Client: The target is a BetI-type transcriptional repressor C-terminal domain-containing protein from Rhodococcus hoagii, possibly just one domain of it: MRHYFPNSEDMLAEALSLARAQQRRRIDSMVVSATPQQHVKQLWREALPLTEESRLEAQVWLAVQVAIKTTRVAEVLDSIDAELDHLCEWTATVLAPASAPAVTGAEIRAFTDGLTMNAVLRPRTFSFDQVAILFDSYLARLQ

The starting design is a 65-residue minibinder: MSKREELRKYFKSFSLPELIVFIAVFELFLYRFKDDDDDDDPEAREFKEVALEVLKEVLEKKAKQ

Backbone model:
């Protein structure tokens, strides 16, 4: 890493990209799951703040969203949003098939973003164990 | 000028929201550099630790104005 950055925009975009790259490496090293349901749940364990590392990653993501939205940073955030939206749509498809009433990816996105925000902002209330319990309970209701 | 004094000068130009974000960034990088990063060395880690200290110092001083 350079001692100085050309400007704060480039540094933030690069930091966010590096956080994603490390998260992606953890996902790529996962053991192949036996079922789509297991695989979706494994992906969420990497995306949700269930460890100190993933909480710190979520903290960066949240801080960037509320503080600075330059063109370069916005592009990286848009890419992350696209990945999260895809995961949420896939989760809906895999865990809540067309039995009525269907849940949407948007509803899953709203719940998991809220859970992430609370885990970062209220860690004493939303410990890693509590986040996992709340998520598992939510997924169980979708079936 | 010491490295710490250079960092103070650099971060003094940052807004309060920018300082908050960069504190979060350096907290993450220091967590990741403690065991497994292939670029980690004593000087690189020390730089990040000093940067985080200075960021918090500048934030606190700016918030009191």
């Amino acid at each position: 890493m350079r001692h100085y950055f050309p400007n704060s925009e480039d540094m933030l975009a690069e930091a966010l990209s590096l956080a994603r790259a490390q998260q992606r490496r953890r996902i790529d090293s996962m053991v192949v799951s036996a079922t789509p349901q297991q695989h979706v749940k494994q992906l969420w364990r990497e995306a949700l703040p269930l460890t100190e590392e993933s909480r710190l990653e979520a903290q960066v993501w949240l801080a960037v969203q509320v503080a600075i939205k330059t063109t370069r940073v916005a592009e990286v955030l848009d890419s992350i949003d696209a990945e999260l939206d895809h995961l949420c749509e896939w989760t809906a498809t895999v865990l809540a098939p067309a039995s009525a009433p269907a849940v949407t990816g948007a509803e899953i996105r709203a719940f998991t973003d809220g859970l992430t925000m609370n885990a970062v902002l209220r860690p004493r209330t939303f410990s890693f164990d509590q986040v996992a319990i709340l998520f598992d309970s939510y997924l169980a209701r979708l079936q | 000028m010491s490295k710490r004094e250079e960092l103070r000068k650099y971060f003094k130009s940052f807004s309060l929201p920018e300082l908050i974000v960069f504190i979060a960034v350096f907290e993450l990088f220091l967590y990741r550099f403690k065991d497994d990063d292939d670029d980690d060395d004593p000087e690189a880690r020390e730089f990040k630790e000093v940067a985080l200290e200075v960021l918090k110092e500048v934030l606190e001083k700016k918030a009191k104005q």

Where does it sit?

Consultant: Its second helix lies across a mostly helical site. Binder V21, F22, A24, V25, F26, L28 and F29 cover a hydrophobic patch formed by target M11, L12, A15, L56, V60, A63 and V64. At one end, binder R32 pairs with target E53 and E57; toward the other, binder Y10 and E18 hydrogen-bond to the target's F5 backbone and S8, respectively. All structures and binding effects here are computed rather than measured, and may be mistaken.

Client: How does predicted affinity change with the binder mutation V21→A?

Consultant: It rises, making this the best design so far. In helix 2, valine touches target L12, A63 and V64, while alanine here keeps only A63. Binder E18 also loses its hydrogen bond to target S8. Lost contacts don't explain a gain, but a smaller side chain may let the helix settle more comfortably.

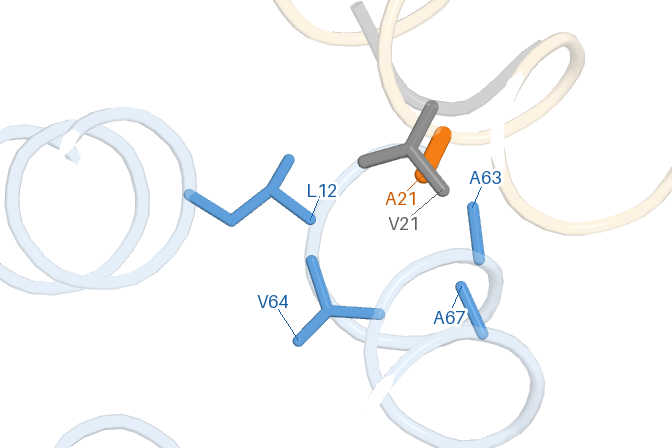
V21→A beside target L12, A63, V64 and A67, with the old side chain gray, the new one orange and target residues blue. Here and below, any dashes link polar atoms that lie close in one sampled model; the description keeps to bonds found in a majority of the models.

Client: I'm thinking about adding K3→L/F22→H/F26→Y. Worth it?

Consultant: Probably, yes. A gain in binding is predicted, and all three carry forward. In helix 2, H22 stays against target S8 and L12 and adds a hydrogen bond to S8, which a phenylalanine ring cannot supply. Binder Y26 still rests on target M11, and position 3 in helix 1 makes no lasting contact either way. The hydrogen bond may help, but no mutation is isolated.

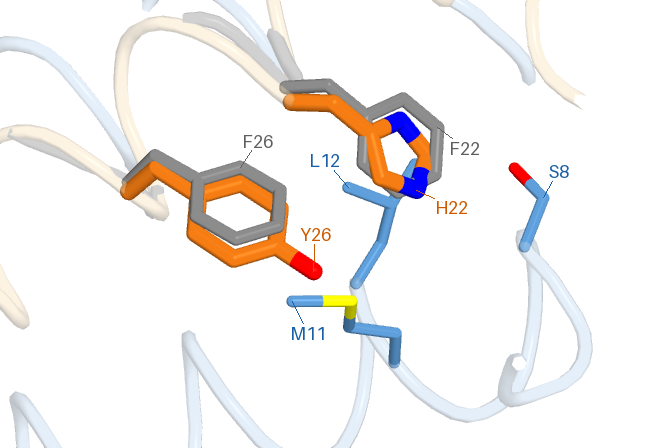
F22→H and F26→Y with target S8, M11 and L12.

Client: Is L7→A a gain or a loss for binding, in your view?

Consultant: Seemingly neither; the prediction is a wash, so L7 stays for now. Both side chains reach target F5 from helix 1, and binder F11 joins them on that ring after the mutation, perhaps making up for the lost bulk.

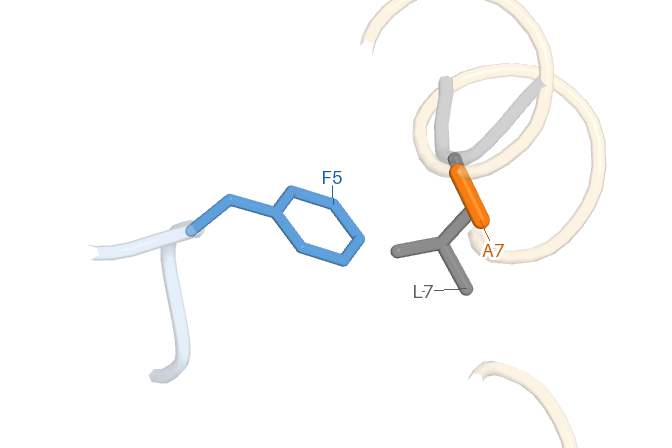
L7→A next to target F5.

Client: True or false: R32→L/F47→Y/A51→T binds less tightly than the best design so far.

Consultant: False; predicted binding is roughly equal, and the candidate is set aside. In helix 2, L32 gives up arginine's salt bridge to target E53 but lies against L18, Q22 and E53. In helix 3, Y47 trades contact with target F5 for packing and a backbone hydrogen bond at Y4, while binder position 51 stays clear of the target. Gains and losses may cancel.

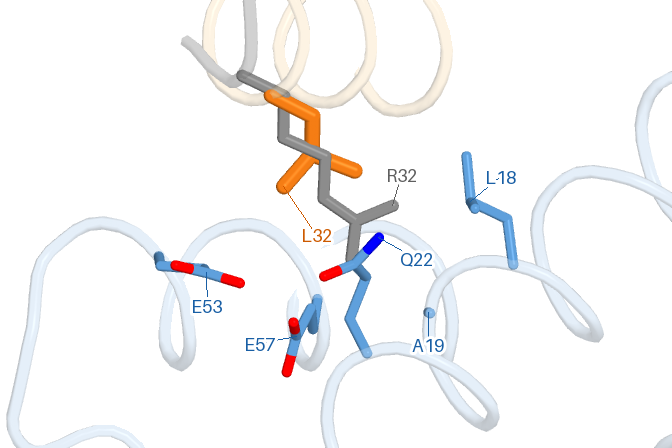
R32→L among target L18, A19, Q22, E53 and E57.

Client: What happens to predicted affinity with L7→A/S15→D/E27→R/F29→L?

Consultant: It rises, and all four mutations are kept. Binder loop residue S15 has no steady partner, whereas D15 forms a salt bridge with target K69, as binder E18 now does too. Binder A7 stays on target F5. In helix 2, R27 loses glutamate's hydrogen bond to target Q59 and only grazes L56 and Q59. Binder L29 just brushes target M11 and L18, where phenylalanine covers both and A15. Charge pairing may outweigh the looser packing, though the credit belongs to the group.

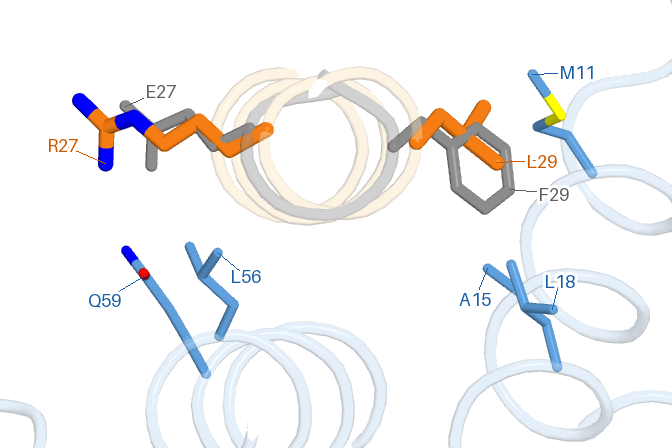
F29→L and E27→R with target M11, A15, L18, L56 and Q59.

Client: Would E18→Q be worth making?

Consultant: Probably not; binding is predicted to fall, so E18 stays. The neutral amide in helix 2 loses the salt bridge to target K69 and merely skims S8, L12, A67 and I68. Binder H22 also loses its hydrogen bond to target S8. Since glutamine and glutamate are similar in size, the charge seems to matter.

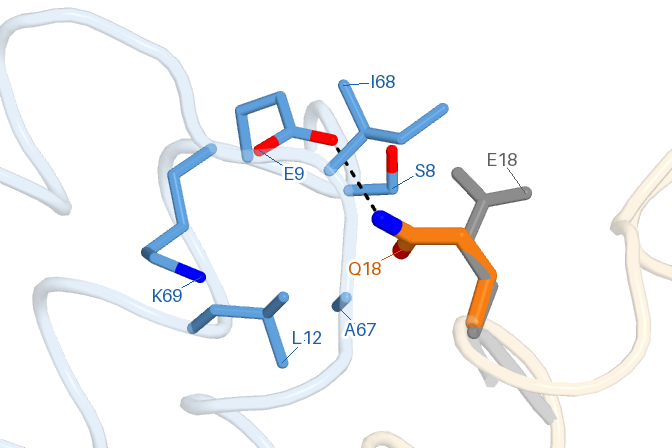
E18→Q near target S8, E9, L12, A67, I68 and K69.

Client: Would you call D35→K a gain or a loss?

Consultant: A predicted gain, and it joins the best design so far. Aspartate at this end of helix 2 has no stable target contact, while the longer, positive lysine makes a salt bridge with target E53. Binder R32 also pairs with that glutamate, binder L28 regains target E57, and binder Y10 hydrogen-bonds to the target's S8 backbone. Positive charge plausibly suits this acidic edge.

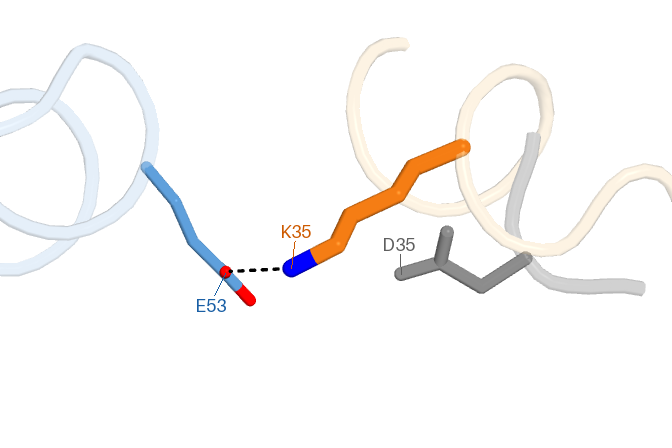
D35→K beside target E53.

Client: True or false: F11→Y weakens binding.

Consultant: False; computed binding is about the same, and F11 remains. Either ring in helix 1 lies against target F5, and the added hydroxyl finds no target partner. Binder Y10 loses its hydrogen bond to the target's S8 backbone at no evident cost.

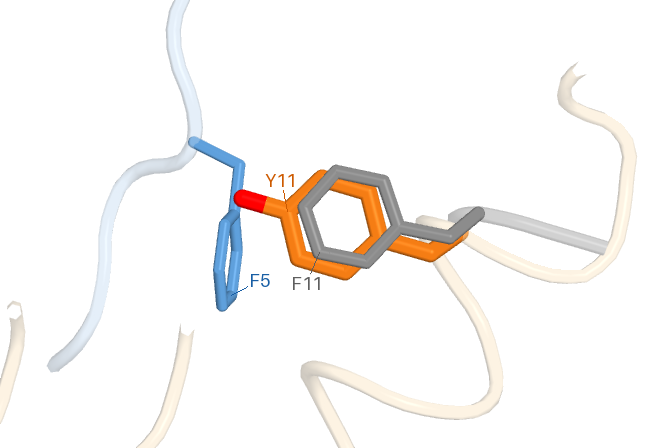
F11→Y with target F5.

Client: Describe the change in predicted affinity from F14→E/I20→S/L28→Y/F47→L.

Consultant: It falls sharply, and the candidate is dropped. Beforehand, binder F14 in the loop touches target S8, I20 in helix 2 grazes target A63, L28 fits against target L56, E57 and V60, and F47 in helix 3 meets target Y4 and F5. Afterward, the binder cannot be placed reliably. Lost hydrophobic packing or crowding by tyrosine could be responsible, but the effects cannot be separated.

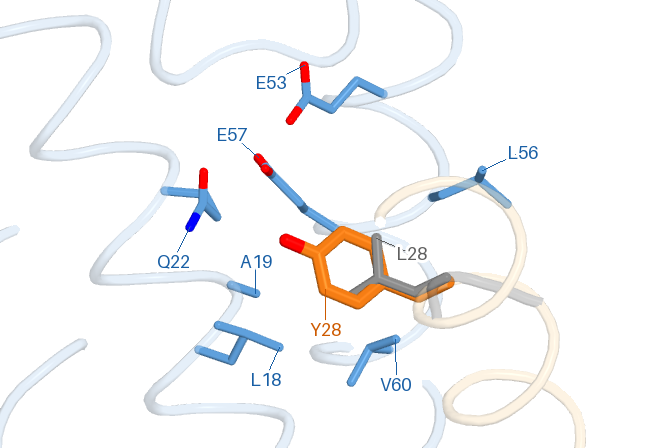
L28→Y amid target L18, A19, Q22, E53, L56, E57 and V60.

Client: How about D37→G? Is it worthwhile?

Consultant: Probably not; a large loss of binding is predicted, so D37 stays. Neither residue in this loop holds on to the target. Yet binder L3, A7 and F11 all leave target F5, even as binder R27 gains target L56 and Q59 and binder L29 reaches target Y4. Glycine's flexibility may alter how the helices sit together, which would be an indirect effect.

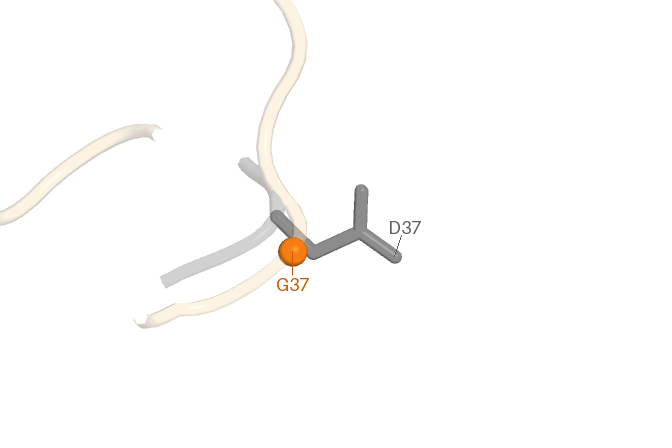
D37→G in a binder loop, with no target residue near enough to draw.

Client: Do you see I20→T as a gain or a loss?

Consultant: Neither, by the prediction, and I20 is retained. Both side chains only brush target A63 from helix 2, so this marginal position seems to accept a smaller, more polar residue. The bond from binder Y10 to the target's S8 backbone again disappears without apparent penalty.

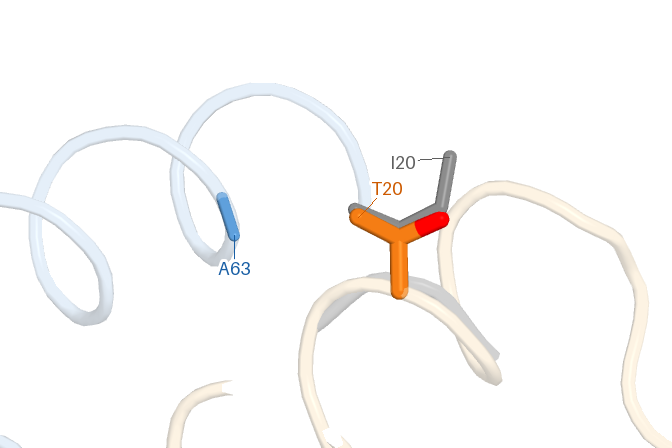
I20→T next to target A63.

Client: True or false: Y10→H/A21→V/R27→E/Y31→V binds less tightly than the best design so far.

Consultant: True; predicted binding is far weaker, and none of it is kept. With no trustworthy bound arrangement, only the old contacts are available. Binder Y10 engages target F5 and the P6 and S8 backbone, A21 by now nestles against target L12, A63 and V64, R27 skims target L56 and Q59, and Y31 covers target E52, E53 and L56. Shrinking both tyrosines while enlarging position 21 may disturb the fit in several places.

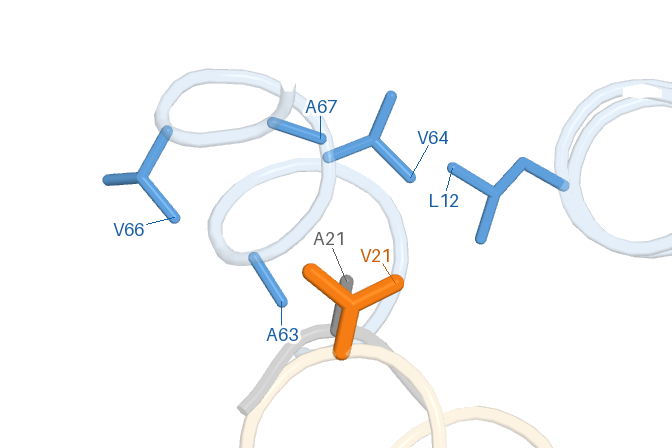
A21→V facing target L12, A63, V64, V66 and A67.

Client: What does V25→A do to predicted affinity?

Consultant: It drops steeply, so V25 stays. From the middle of helix 2, valine spans target M11, A15 and V60, while alanine reaches only M11. Binder Y10 loses its bond to target S8 and binder F11 leaves target F5, although binder R27 and L28 gain contacts. In this sequence, alanine may leave the hydrophobic patch underfilled.

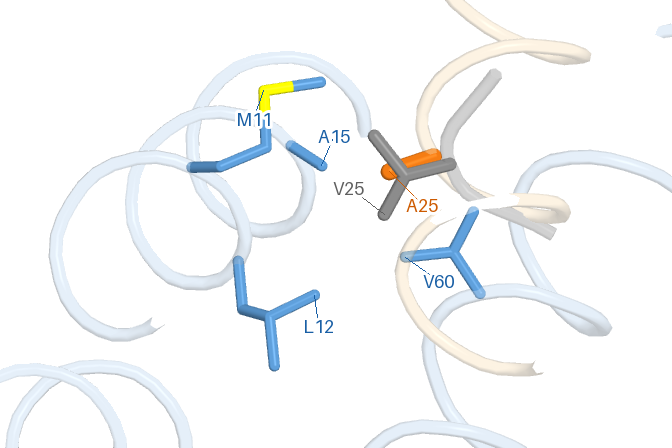
V25→A with target M11, L12, A15 and V60.

Client: Is A51→T worth having on its own?

Consultant: Not for binding; no change is expected, and A51 stays. Threonine in helix 3 turns a glancing contact with target F5 into closer packing, while binder E18 packs less against target K69. Extra bulk here seems to be tolerated without helping.

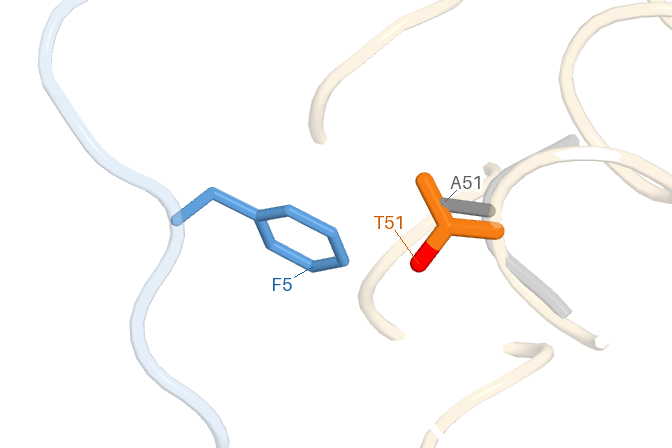
A51→T beside target F5.

Client: Gain or loss for I20→T/V25→A/R32→L/K61→E?

Consultant: Seemingly a wash in predicted binding, so the best design so far stands. Binder T20 still grazes target A63, and A25 only skims the target residues that valine packs against. Binder L32 keeps target L18 and Q22, losing arginine's bonds to Q22 and E53 but also its closeness to the positive target R25. Position 61 in helix 3 remains off the interface, and binder D15 loses its salt bridge to target K69.

The large penalty of V25→A alone is absent, so it evidently depends on context. Relief of repulsion might compensate, but binder K35 now approaches target R25, and the contacts don't settle the matter.

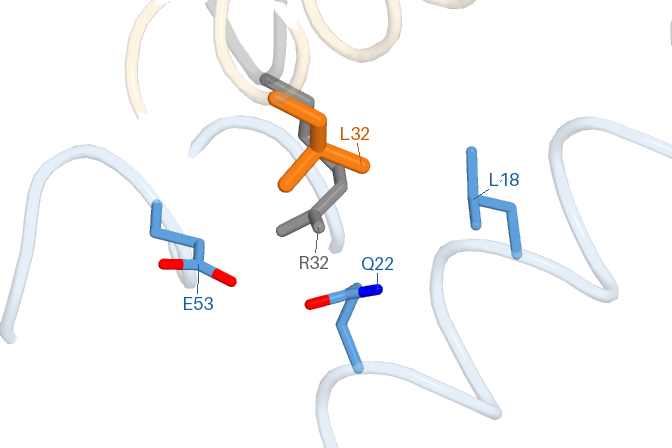
R32→L with target L18, Q22 and E53.

Client: True or false: K9→E loosens the binder's hold.

Consultant: False; modelled binding is roughly equal, and K9 is kept. Neither residue at this helix 1 position steadily touches the target, which may be why the charge reversal matters little. Binder E6 picks up packing and a backbone hydrogen bond at target M1 without evident benefit.

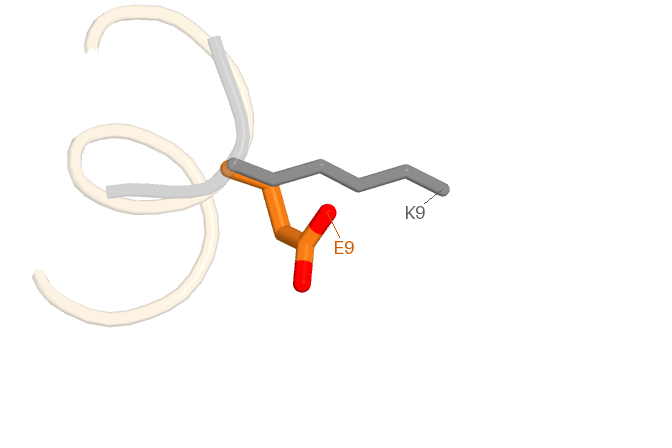
K9→E on the binder, with no target residue close enough to show.

Client: How does predicted affinity respond to S2→T?

Consultant: It holds steady, and S2 stays. This swaps one small hydroxyl side chain for another in the binder's opening loop, and neither has a lasting target contact.

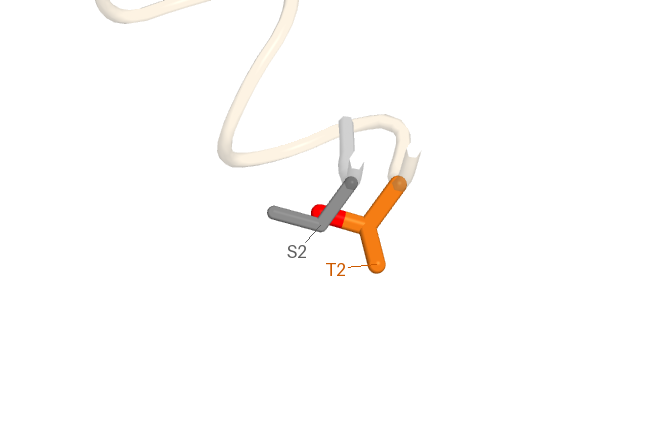
S2→T, with no target residue within drawing range.

Client: I'm considering E6→D. Any value in it?

Consultant: Not for binding; no change is predicted, so E6 remains. Shortening this acid in helix 1 moves its contact from target Y4 to H3, suggesting that its exact partner is unimportant.

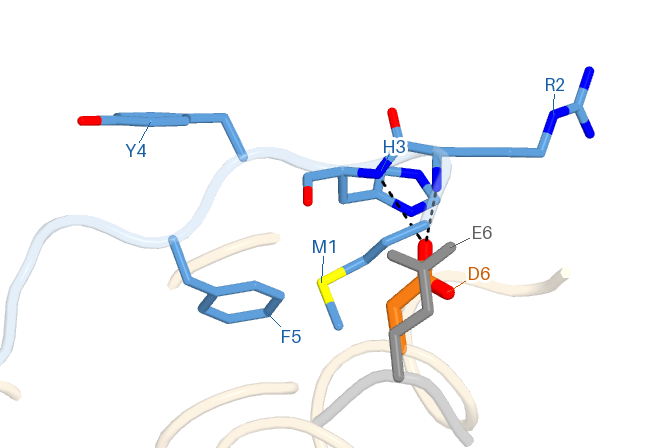
E6→D alongside target M1, R2, H3, Y4 and F5.

Client: In your view, is A7→N/Y10→F/A21→K/F47→W a gain or a loss?

Consultant: A large predicted loss, and the candidate is discarded. Before the change, binder A7, Y10 and F47 gather around target F5, and binder A21 faces target L12, A63 and V64. No dependable placement emerges afterward. Lysine would put a long, charged chain in a snug hydrophobic spot, and phenylalanine lacks tyrosine's hydrogen-bonding hydroxyl, but any of the four mutations could contribute.

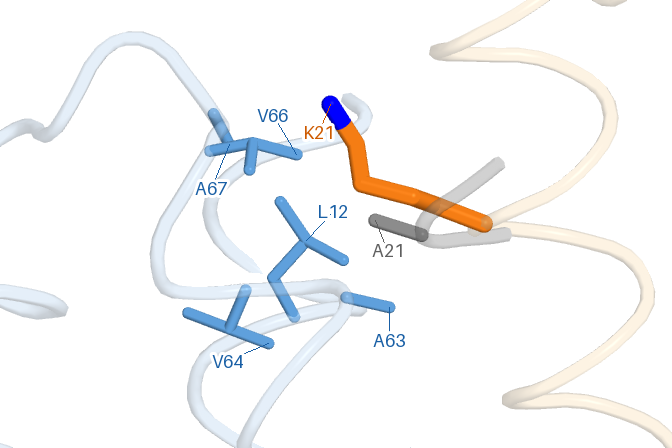
A21→K with target L12, A63, V64, V66 and A67.

Client: Which design comes out best overall?

Consultant: The one carrying K3→L/L7→A/S15→D/V21→A/F22→H/F26→Y/E27→R/F29→L/D35→K. It is predicted to bind far better than the start, with a confidently modelled interface. Its sequence is: MSLREEARKYFKSFDLPELIAHIAVYRLLLYRFKKDDDDDDPEAREFKEVALEVLKEVLEKKAKQ

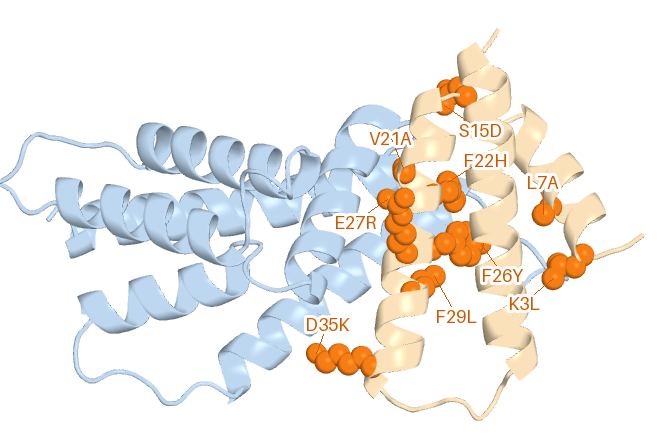
The whole final complex, with the target pale blue, the binder pale orange and side chains that differ from the start as orange spheres.

Client: So what does this target want from a binder?

Consultant: The predictions favor a helix with closely sized hydrophobic side chains at its center. That means alanine at binder position 21, against target L12, A63 and V64, and valine at 25, across target M11, A15 and V60. Binder A24, L28 and Y31 extend that surface toward target L56, and binder H22 offers a hydrogen bond to target S8, though none of these is tested alone.

At the ends they favor complementary charges: glutamate at binder 18, perhaps helped by aspartate at 15, for target K69, and lysine at binder 35, alongside R32, for target E53. They also appear to favor a nonpolar and aromatic cluster of binder L3, A7, Y10, F11 and F47 around target F5.

They argue against neutralizing binder E18, enlarging A21, shrinking V25 by itself, or putting glycine at loop position 37, even though it lies off the interface. Combined changes that include binder Y10, or L28 with F47, also fare badly, while the single mutations at binder positions 2, 6, 9, 11, 20 and 51 offer no predicted gain.